User: The target is the anti-sigma factor antagonist from Pseudobutyrivibrio.

Target sequence: MTINEKIESDKIVLEVEGKIDSMTTPQLQDAILLSLQKMKNLEVDFAGVSYISSAGLRALLMGVKTAQSKQGSMVLLNVAEPVQEIFKMTGFSDIFVIK

Starting minibinder sequence: DTELAIFTIIDEDGDPVVYTLIERDGRLFLISEYETYDVKTANLVPEAEGRYTFYLVYYEDGELELDAIPLERQGDGVYRAIN

A model of the two together, with the target as the first chain:
Amino acid sequence: MTINEKIESDKIVLEVEGKIDSMTTPQLQDAILLSLQKMKNLEVDFAGVSYISSAGLRALLMGVKTAQSKQGSMVLLNVAEPVQEIFKMTGFSDIFVIK
Amino acid sequence: DTELAIFTIIDEDGDPVVYTLIERDGRLFLISEYETYDVKTANLVPEAEGRYTFYLVYYEDGELELDAIPLERQGDGVYRAIN
Repeated sequence: MTINEKIESDKIVLEVEGKIDSMTTPQLQDAILLSLQKMKNLEVDFAGVSYISSAGLRALLMGVKTAQSKQGSMVLLNVAEPVQEIFKMTGFSDIFVIK
Repeated sequence: DTELAIFTIIDEDGDPVVYTLIERDGRLFLISEYETYDVKTANLVPEAEGRYTFYLVYYEDGELELDAIPLERQGDGVYRAIN
């Protein structure tokens, strides 16, 4: 799994590529939390993401809570249909902000 | 109170714990003899034949938490927690 960071004037964009599972989630969680230390608004680009496990869902939930604690936001971009279906089945479609 | 579901999860020690999902005043609660969860969502997701993950998203001190519990079906409405 690879993550590319892009810093913009009012937000950070993390471009994620690969599977988000128990082995790769620590890298994602660290990137999210470090980004939210720098800025309160975060976008996570899922264009290259094919799968997310429960560990990944937990990391994203932590990101949502952290952004909210800073009066900011976390938004998921370019979520492909298979991952959107995972969010639906697990009850996260109304929790994550997806564009 | 409207009862939406009732099911049993056998814990690691082999003890059955009965859970009841209810709706009360437009809110969801998952209740057992040991604890009550203030539930945002609860979903039983198939993984394979006879295997599921129970995704419980609940409020604790005003913040959302997630339990994702892998289960093996033992019978109608009865599951065993697995690693």

The structures and binding outcomes here are all predictions, with no measurements behind them.

Gain, loss or no change from the binder edit L66W?

Reply: A large predicted loss. Binder L66, on strand 7, rests against target R58 and F92 and makes a backbone hydrogen bond to R58. The mutant has no reliable bound pose, so its contacts are unknown, but tryptophan may be too bulky for the space leucine fills.

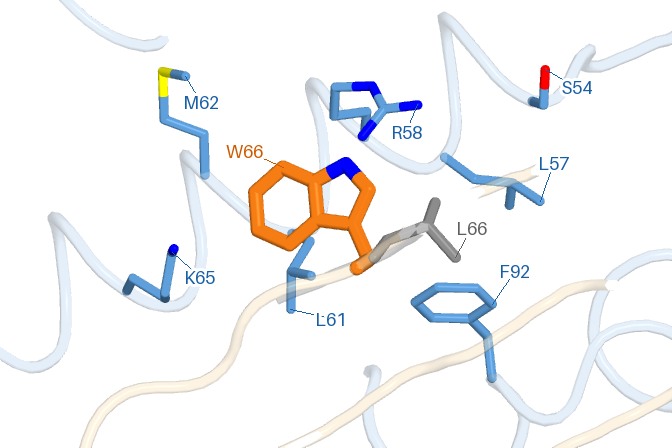
L66W laid onto the earlier pose near target R58 and F92, with the old side chain gray, the new one orange and target residues blue. These views use one predicted model apiece and draw its polar contacts as dashes; the text goes by what most predictions agree on, which may be fewer bonds.

User: Evaluate the effect of L64I with A68N on affinity.

Reply: Predicted affinity decreases sharply. On binder strand 7, L64 lies against target L61 and I95 and forms a backbone hydrogen bond to target K65, while binder A68 only grazes target S54 and R58. The mutant cannot be placed with confidence. Isoleucine's branching near the backbone may spoil the fit, though the new asparagine could also contribute.

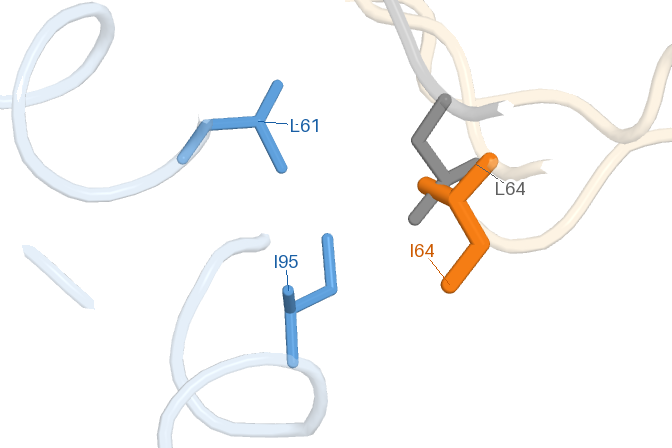
L64I beside target L61 and I95.

User: Does V57F with L64E hurt or help binding?

Reply: It is predicted to hurt badly. Binder V57, on strand 6, touches target F92 and I95, sharing a hydrophobic patch with binder L64. No dependable complex emerges after the edits. Phenylalanine could crowd that patch, and glutamate would bring charge onto it, but their effects cannot be separated.

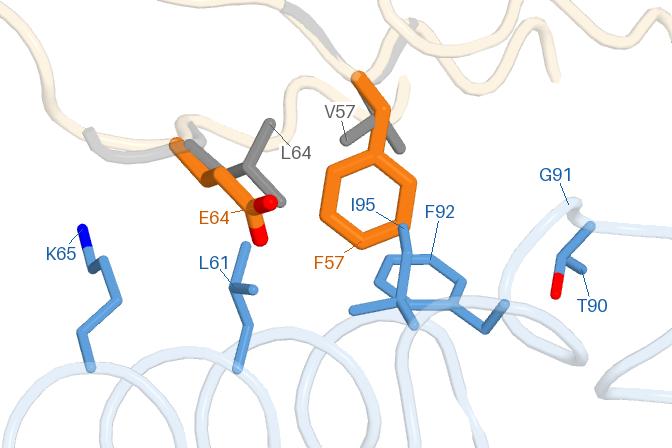
V57F and L64E laid onto the earlier pose, with target L61, K65, F92 and I95.

User: Predict the direction in which L64R shifts affinity.

Reply: Downward; computed affinity drops steeply, and the binding position becomes uncertain. This isolates binder position 64, where leucine covers target L61 and I95. Arginine is probably a poor partner for those nonpolar side chains, and target K65 may repel it.

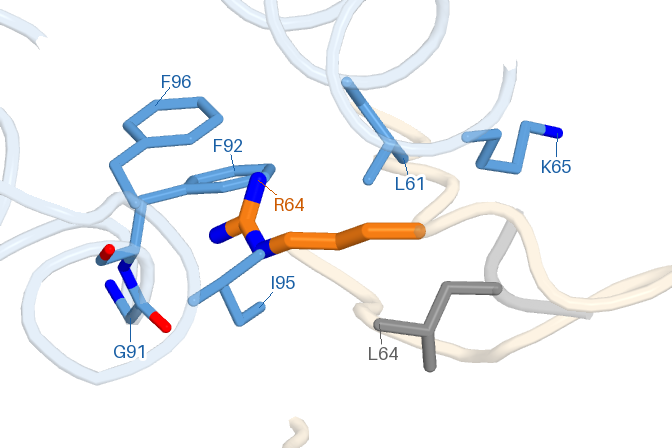
L64R superimposed on the earlier pose near target L61, K65 and I95.

User: Verdict on N43Q?

Reply: Strongly detrimental in the prediction. Binder N43, on strand 5, sits against M89 and T90 of a target helix. Glutamine keeps the amide and adds just one methylene, yet no convincing pose results. The extra reach may fit poorly, but the contacts do not explain so large a loss.

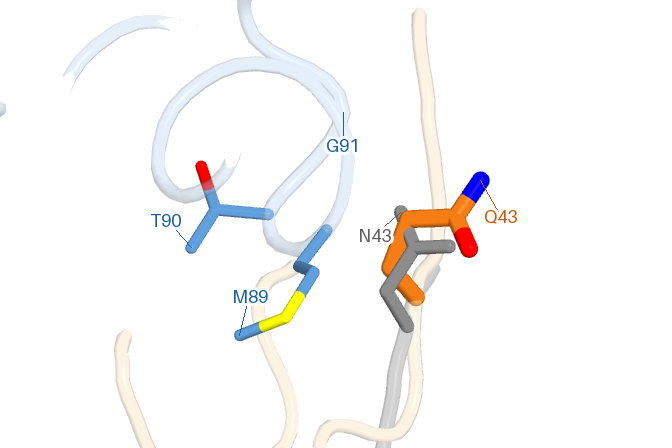
N43Q next to target M89, T90 and G91.

User: Gain, loss or no change from Y55N?

Reply: A large loss is expected. Binder Y55, on strand 6, spreads across target S54, L57 and T90. The mutant's placement is unresolved; a small, polar asparagine presumably cannot cover the surface that the aromatic side chain does.

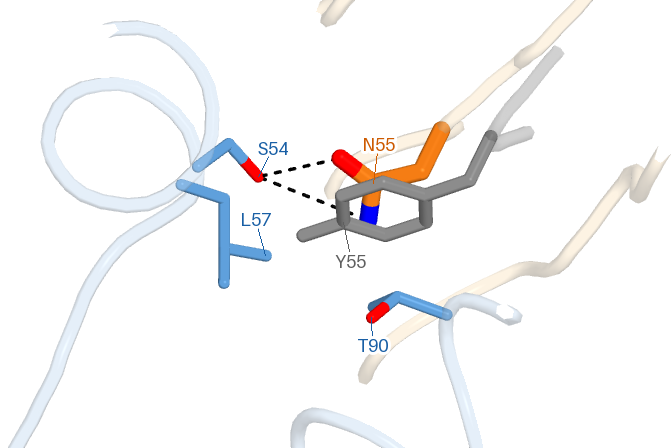
Y55N with target S54, L57 and T90.

User: How does L66Q affect affinity?

Reply: Modelled affinity decreases greatly, leaving no trustworthy pose. Glutamine is close to leucine in size but puts a polar amide where the binder meets target F92 and R58. Together with L66W, this suggests that the site needs both nonpolar character and a particular shape.

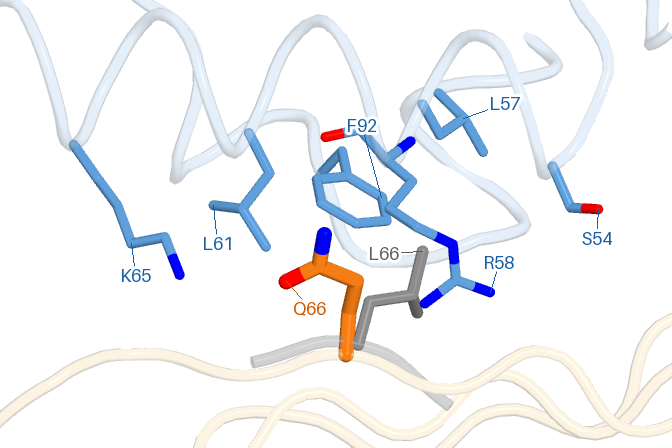
L66Q overlaid on the earlier pose beside target R58, L61 and F92.

User: Say whether L64V with L66V hurts or helps.

Reply: It hurts predicted binding severely. These binder leucines together reach target R58, L61, F92 and I95, and the mutant has no well-defined position on the target. Valine is also hydrophobic but shorter, so reach may matter at one or both sites.

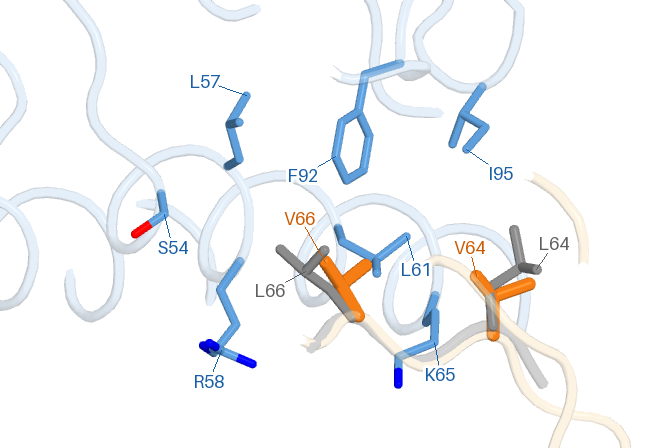
L64V and L66V laid onto the earlier pose, with target R58, L61, F92 and I95.

User: Which way does N43Y with E63W shift affinity?

Reply: Downward, by a wide predicted margin. Binder N43 contacts target M89 and T90, whereas binder E63, on strand 7, merely brushes target K65. With both replaced, the complex is too uncertain to interpret. Either ring might be hard to accommodate, and E63W also removes a negative charge near that lysine.

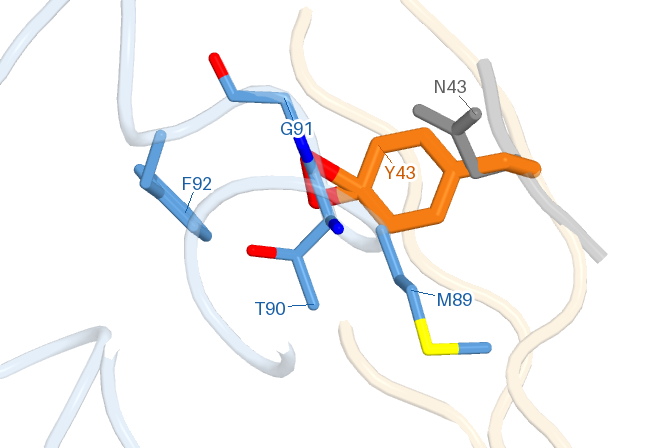
N43Y near target M89, T90, G91 and F92.

User: Verdict on Y55F with E65D?

Reply: Highly detrimental to computed binding. Y55F removes the hydroxyl from the ring lying on target S54, L57 and T90. E65D shortens the strand 7 side chain that forms a salt bridge with target K65. Both edits are conservative, yet no reliable pose remains, and either could be responsible.

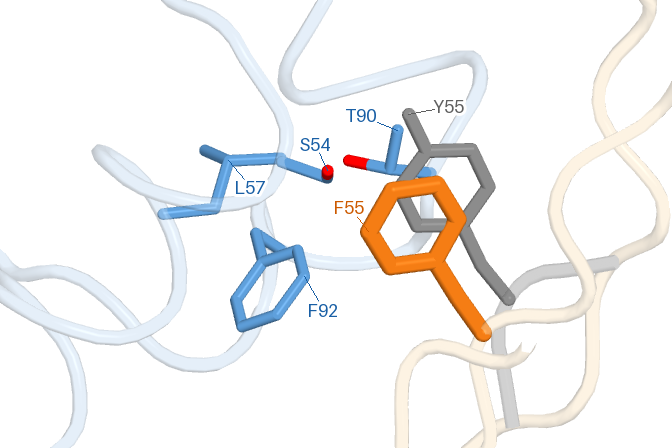
Y55F among target S54, L57, T90 and F92.

User: Gain, loss or no change from N43D?

Reply: A large modelled loss, with no clear docking arrangement. Aspartate nearly matches asparagine in shape, but it is charged and lacks the amide's hydrogen bond donor. Beside target M89 and T90, that may be costly. Given N43Q as well, both length and chemistry seem to matter here.

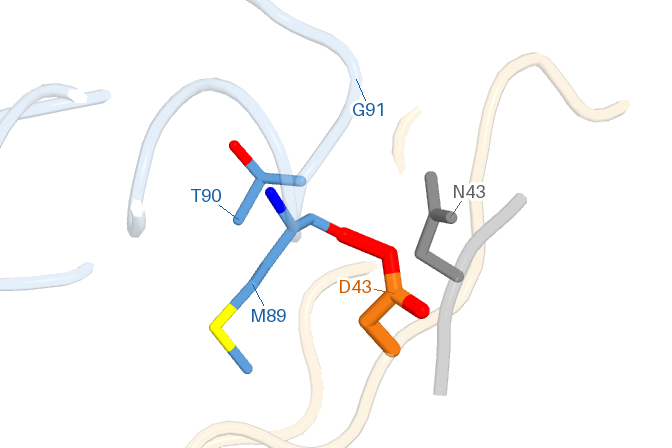
N43D alongside target M89, T90 and G91.

User: Evaluate the effect of E65V on affinity.

Reply: Predicted affinity decreases, though less drastically than for the earlier mutants. Binder E65 gives up its salt bridge with target K65, and the valine only skims target L61. Elsewhere, binder N43 gains a hydrogen bond to the backbone of target T90, apparently too little to offset the lost charge pair. The starting sequence remains the best design so far.

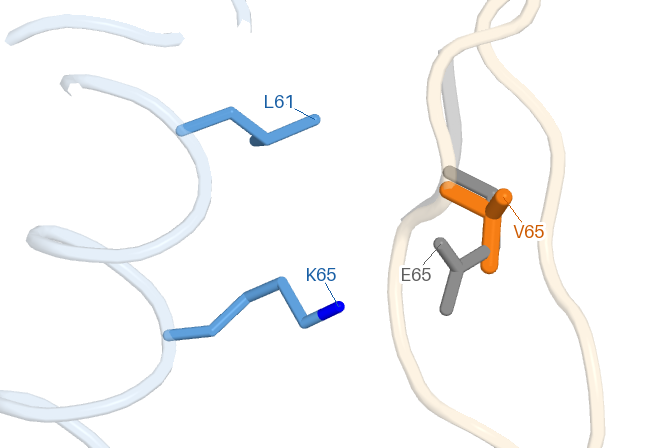
E65V with target L61 and K65.

User: Does N43Y with Y55L hurt or help?

Reply: It is expected to hurt a great deal. Both original binder residues touch target T90, with N43 also meeting target M89 and Y55 meeting target S54 and L57. The mutant yields no credible pose. Extra bulk at one site or the missing ring at the other may disturb that shared surface; neither edit is tested alone.

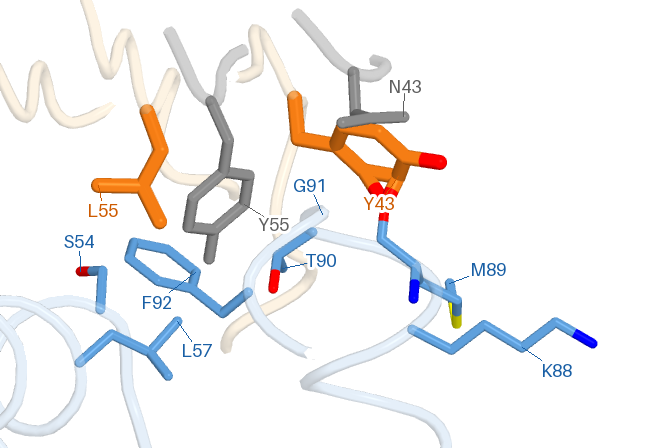
N43Y and Y55L around target S54, L57, M89 and T90.

User: Predict the direction in which Y34E with Q74L shifts affinity.

Reply: Upward; predicted affinity rises. Binder position 34 is in a loop and position 74 is on strand 7, and neither keeps a consistent contact with the target before or after the edits. The contacts therefore do not explain the gain. An effect on the binder's own fold or charge is possible, but neither edit can be singled out. Both are carried forward in what is now the best design so far.

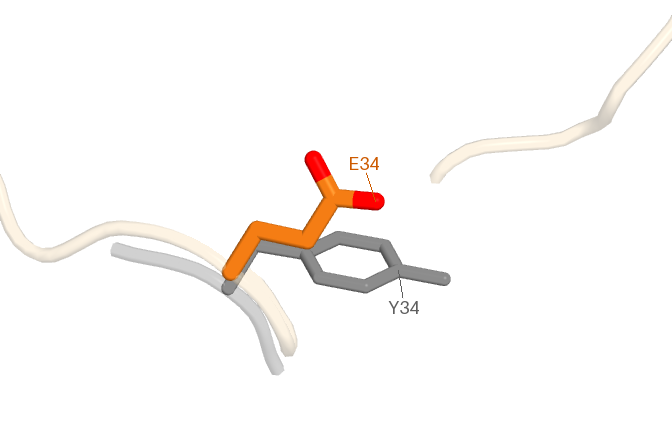
Y34E, with no target residue close enough to be drawn.

User: Verdict on N43R with V45P?

Reply: Very detrimental to predicted binding, compared with the new best design so far. Binder N43 and V45 both lean on target M89 and T90 from strand 5, and the mutant cannot be positioned reliably. Proline lacks the backbone NH used in strand pairing, while arginine adds length and charge, so either could disrupt this region.

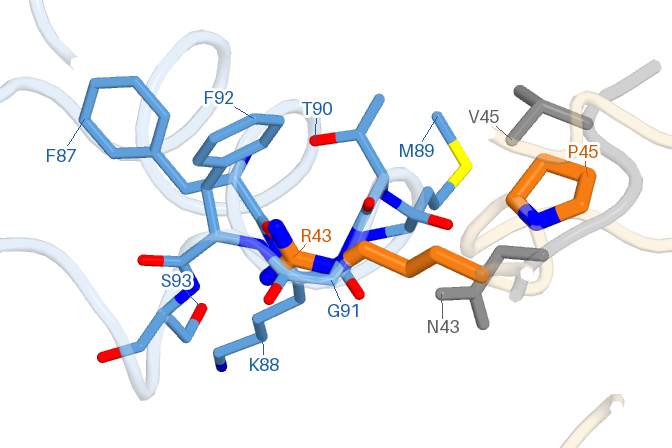
N43R and V45P superimposed on the earlier pose near target K88, M89 and T90.

User: Gain, loss or no change from V57I?

Reply: A predicted gain. Binder I57 keeps valine's contacts with target F92 and I95 and also reaches target G91. Isoleucine has the same branching near the backbone plus one more carbon, which plausibly fills a small gap. Elsewhere, binder T41 loses contact with target G91, and binder Y55 with target L57, but the balance is favorable. V57I joins Y34E and Q74L in the best design so far.

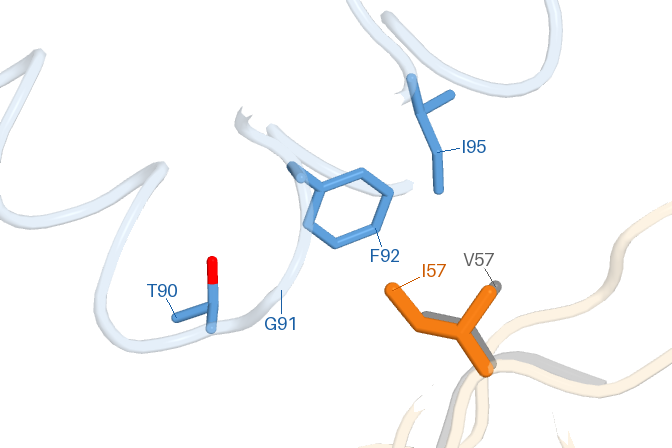
V57I beside target T90, G91, F92 and I95.

User: Evaluate the effect of Y55H with I57W on affinity.

Reply: Computed affinity decreases sharply, so neither edit is kept. Binder Y55 lies against target S54 and T90, and binder I57 against target G91, F92 and I95; their replacements leave the pose undetermined. Tryptophan may overfill the space, and histidine offers a smaller, more polar ring, but the loss cannot be assigned to one of them.

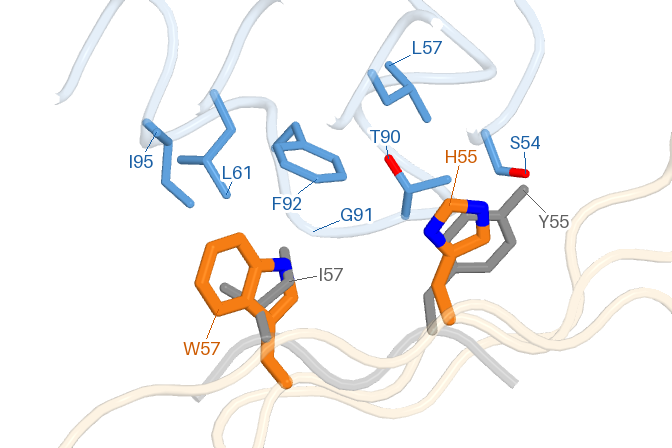
Y55H and I57W with target S54, T90, G91, F92 and I95.

User: Which design is best overall, and what does this target want from a binder?

Reply: The best design carries Y34E, V57I and Q74L. Its predicted binding is far better than the starting design's, and its interface is modelled with confidence.

Final sequence: DTELAIFTIIDEDGDPVVYTLIERDGRLFLISEEETYDVKTANLVPEAEGRYTFYLIYYEDGELELDAIPLERLGDGVYRAIN

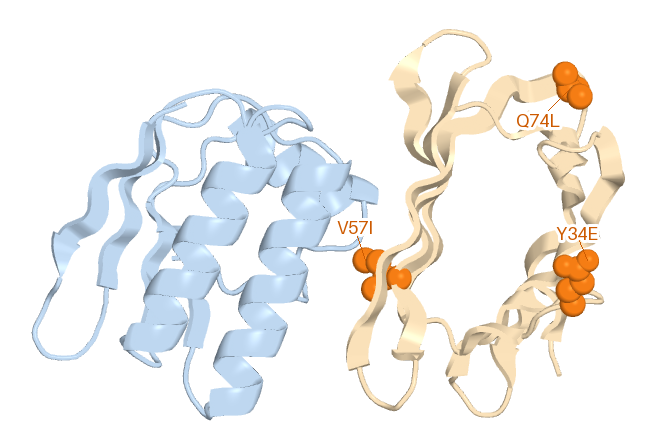
The whole final complex, with the target pale blue, the binder pale orange and the side chains that differ from the start as orange spheres.

The predictions favor a sheet that presents medium-sized aliphatic side chains to the target's hydrophobic patch around L61, F92 and I95. That means isoleucine at binder position 57 and leucines at 64 and 66, the leucines also making backbone hydrogen bonds to target K65 and R58, respectively.

Around this core, they favor binder Y55 against target S54 and T90, a small hydrophobic V45 against target M89 and T90, and glutamates at binder positions 63 and 65, both forming salt bridges with target K65 in the final complex. Binder K40 also rests on target I95, though no alternative is tested. Asparagine is the safest choice at binder position 43: it is not among the final design's main contacts, but every mutant replacing it fares far worse. Binder E34 and L74 are worth keeping as a pair, although they make no steady contact.

The predictions argue against charged, polar or oversized replacements for the core leucines, a small polar residue in place of binder Y55, and removing the acid at binder position 65. Aromatic rings at binder position 57, isoleucine at 64, valines at 64 and 66, and proline at 45 also look risky, though that evidence comes only from paired edits.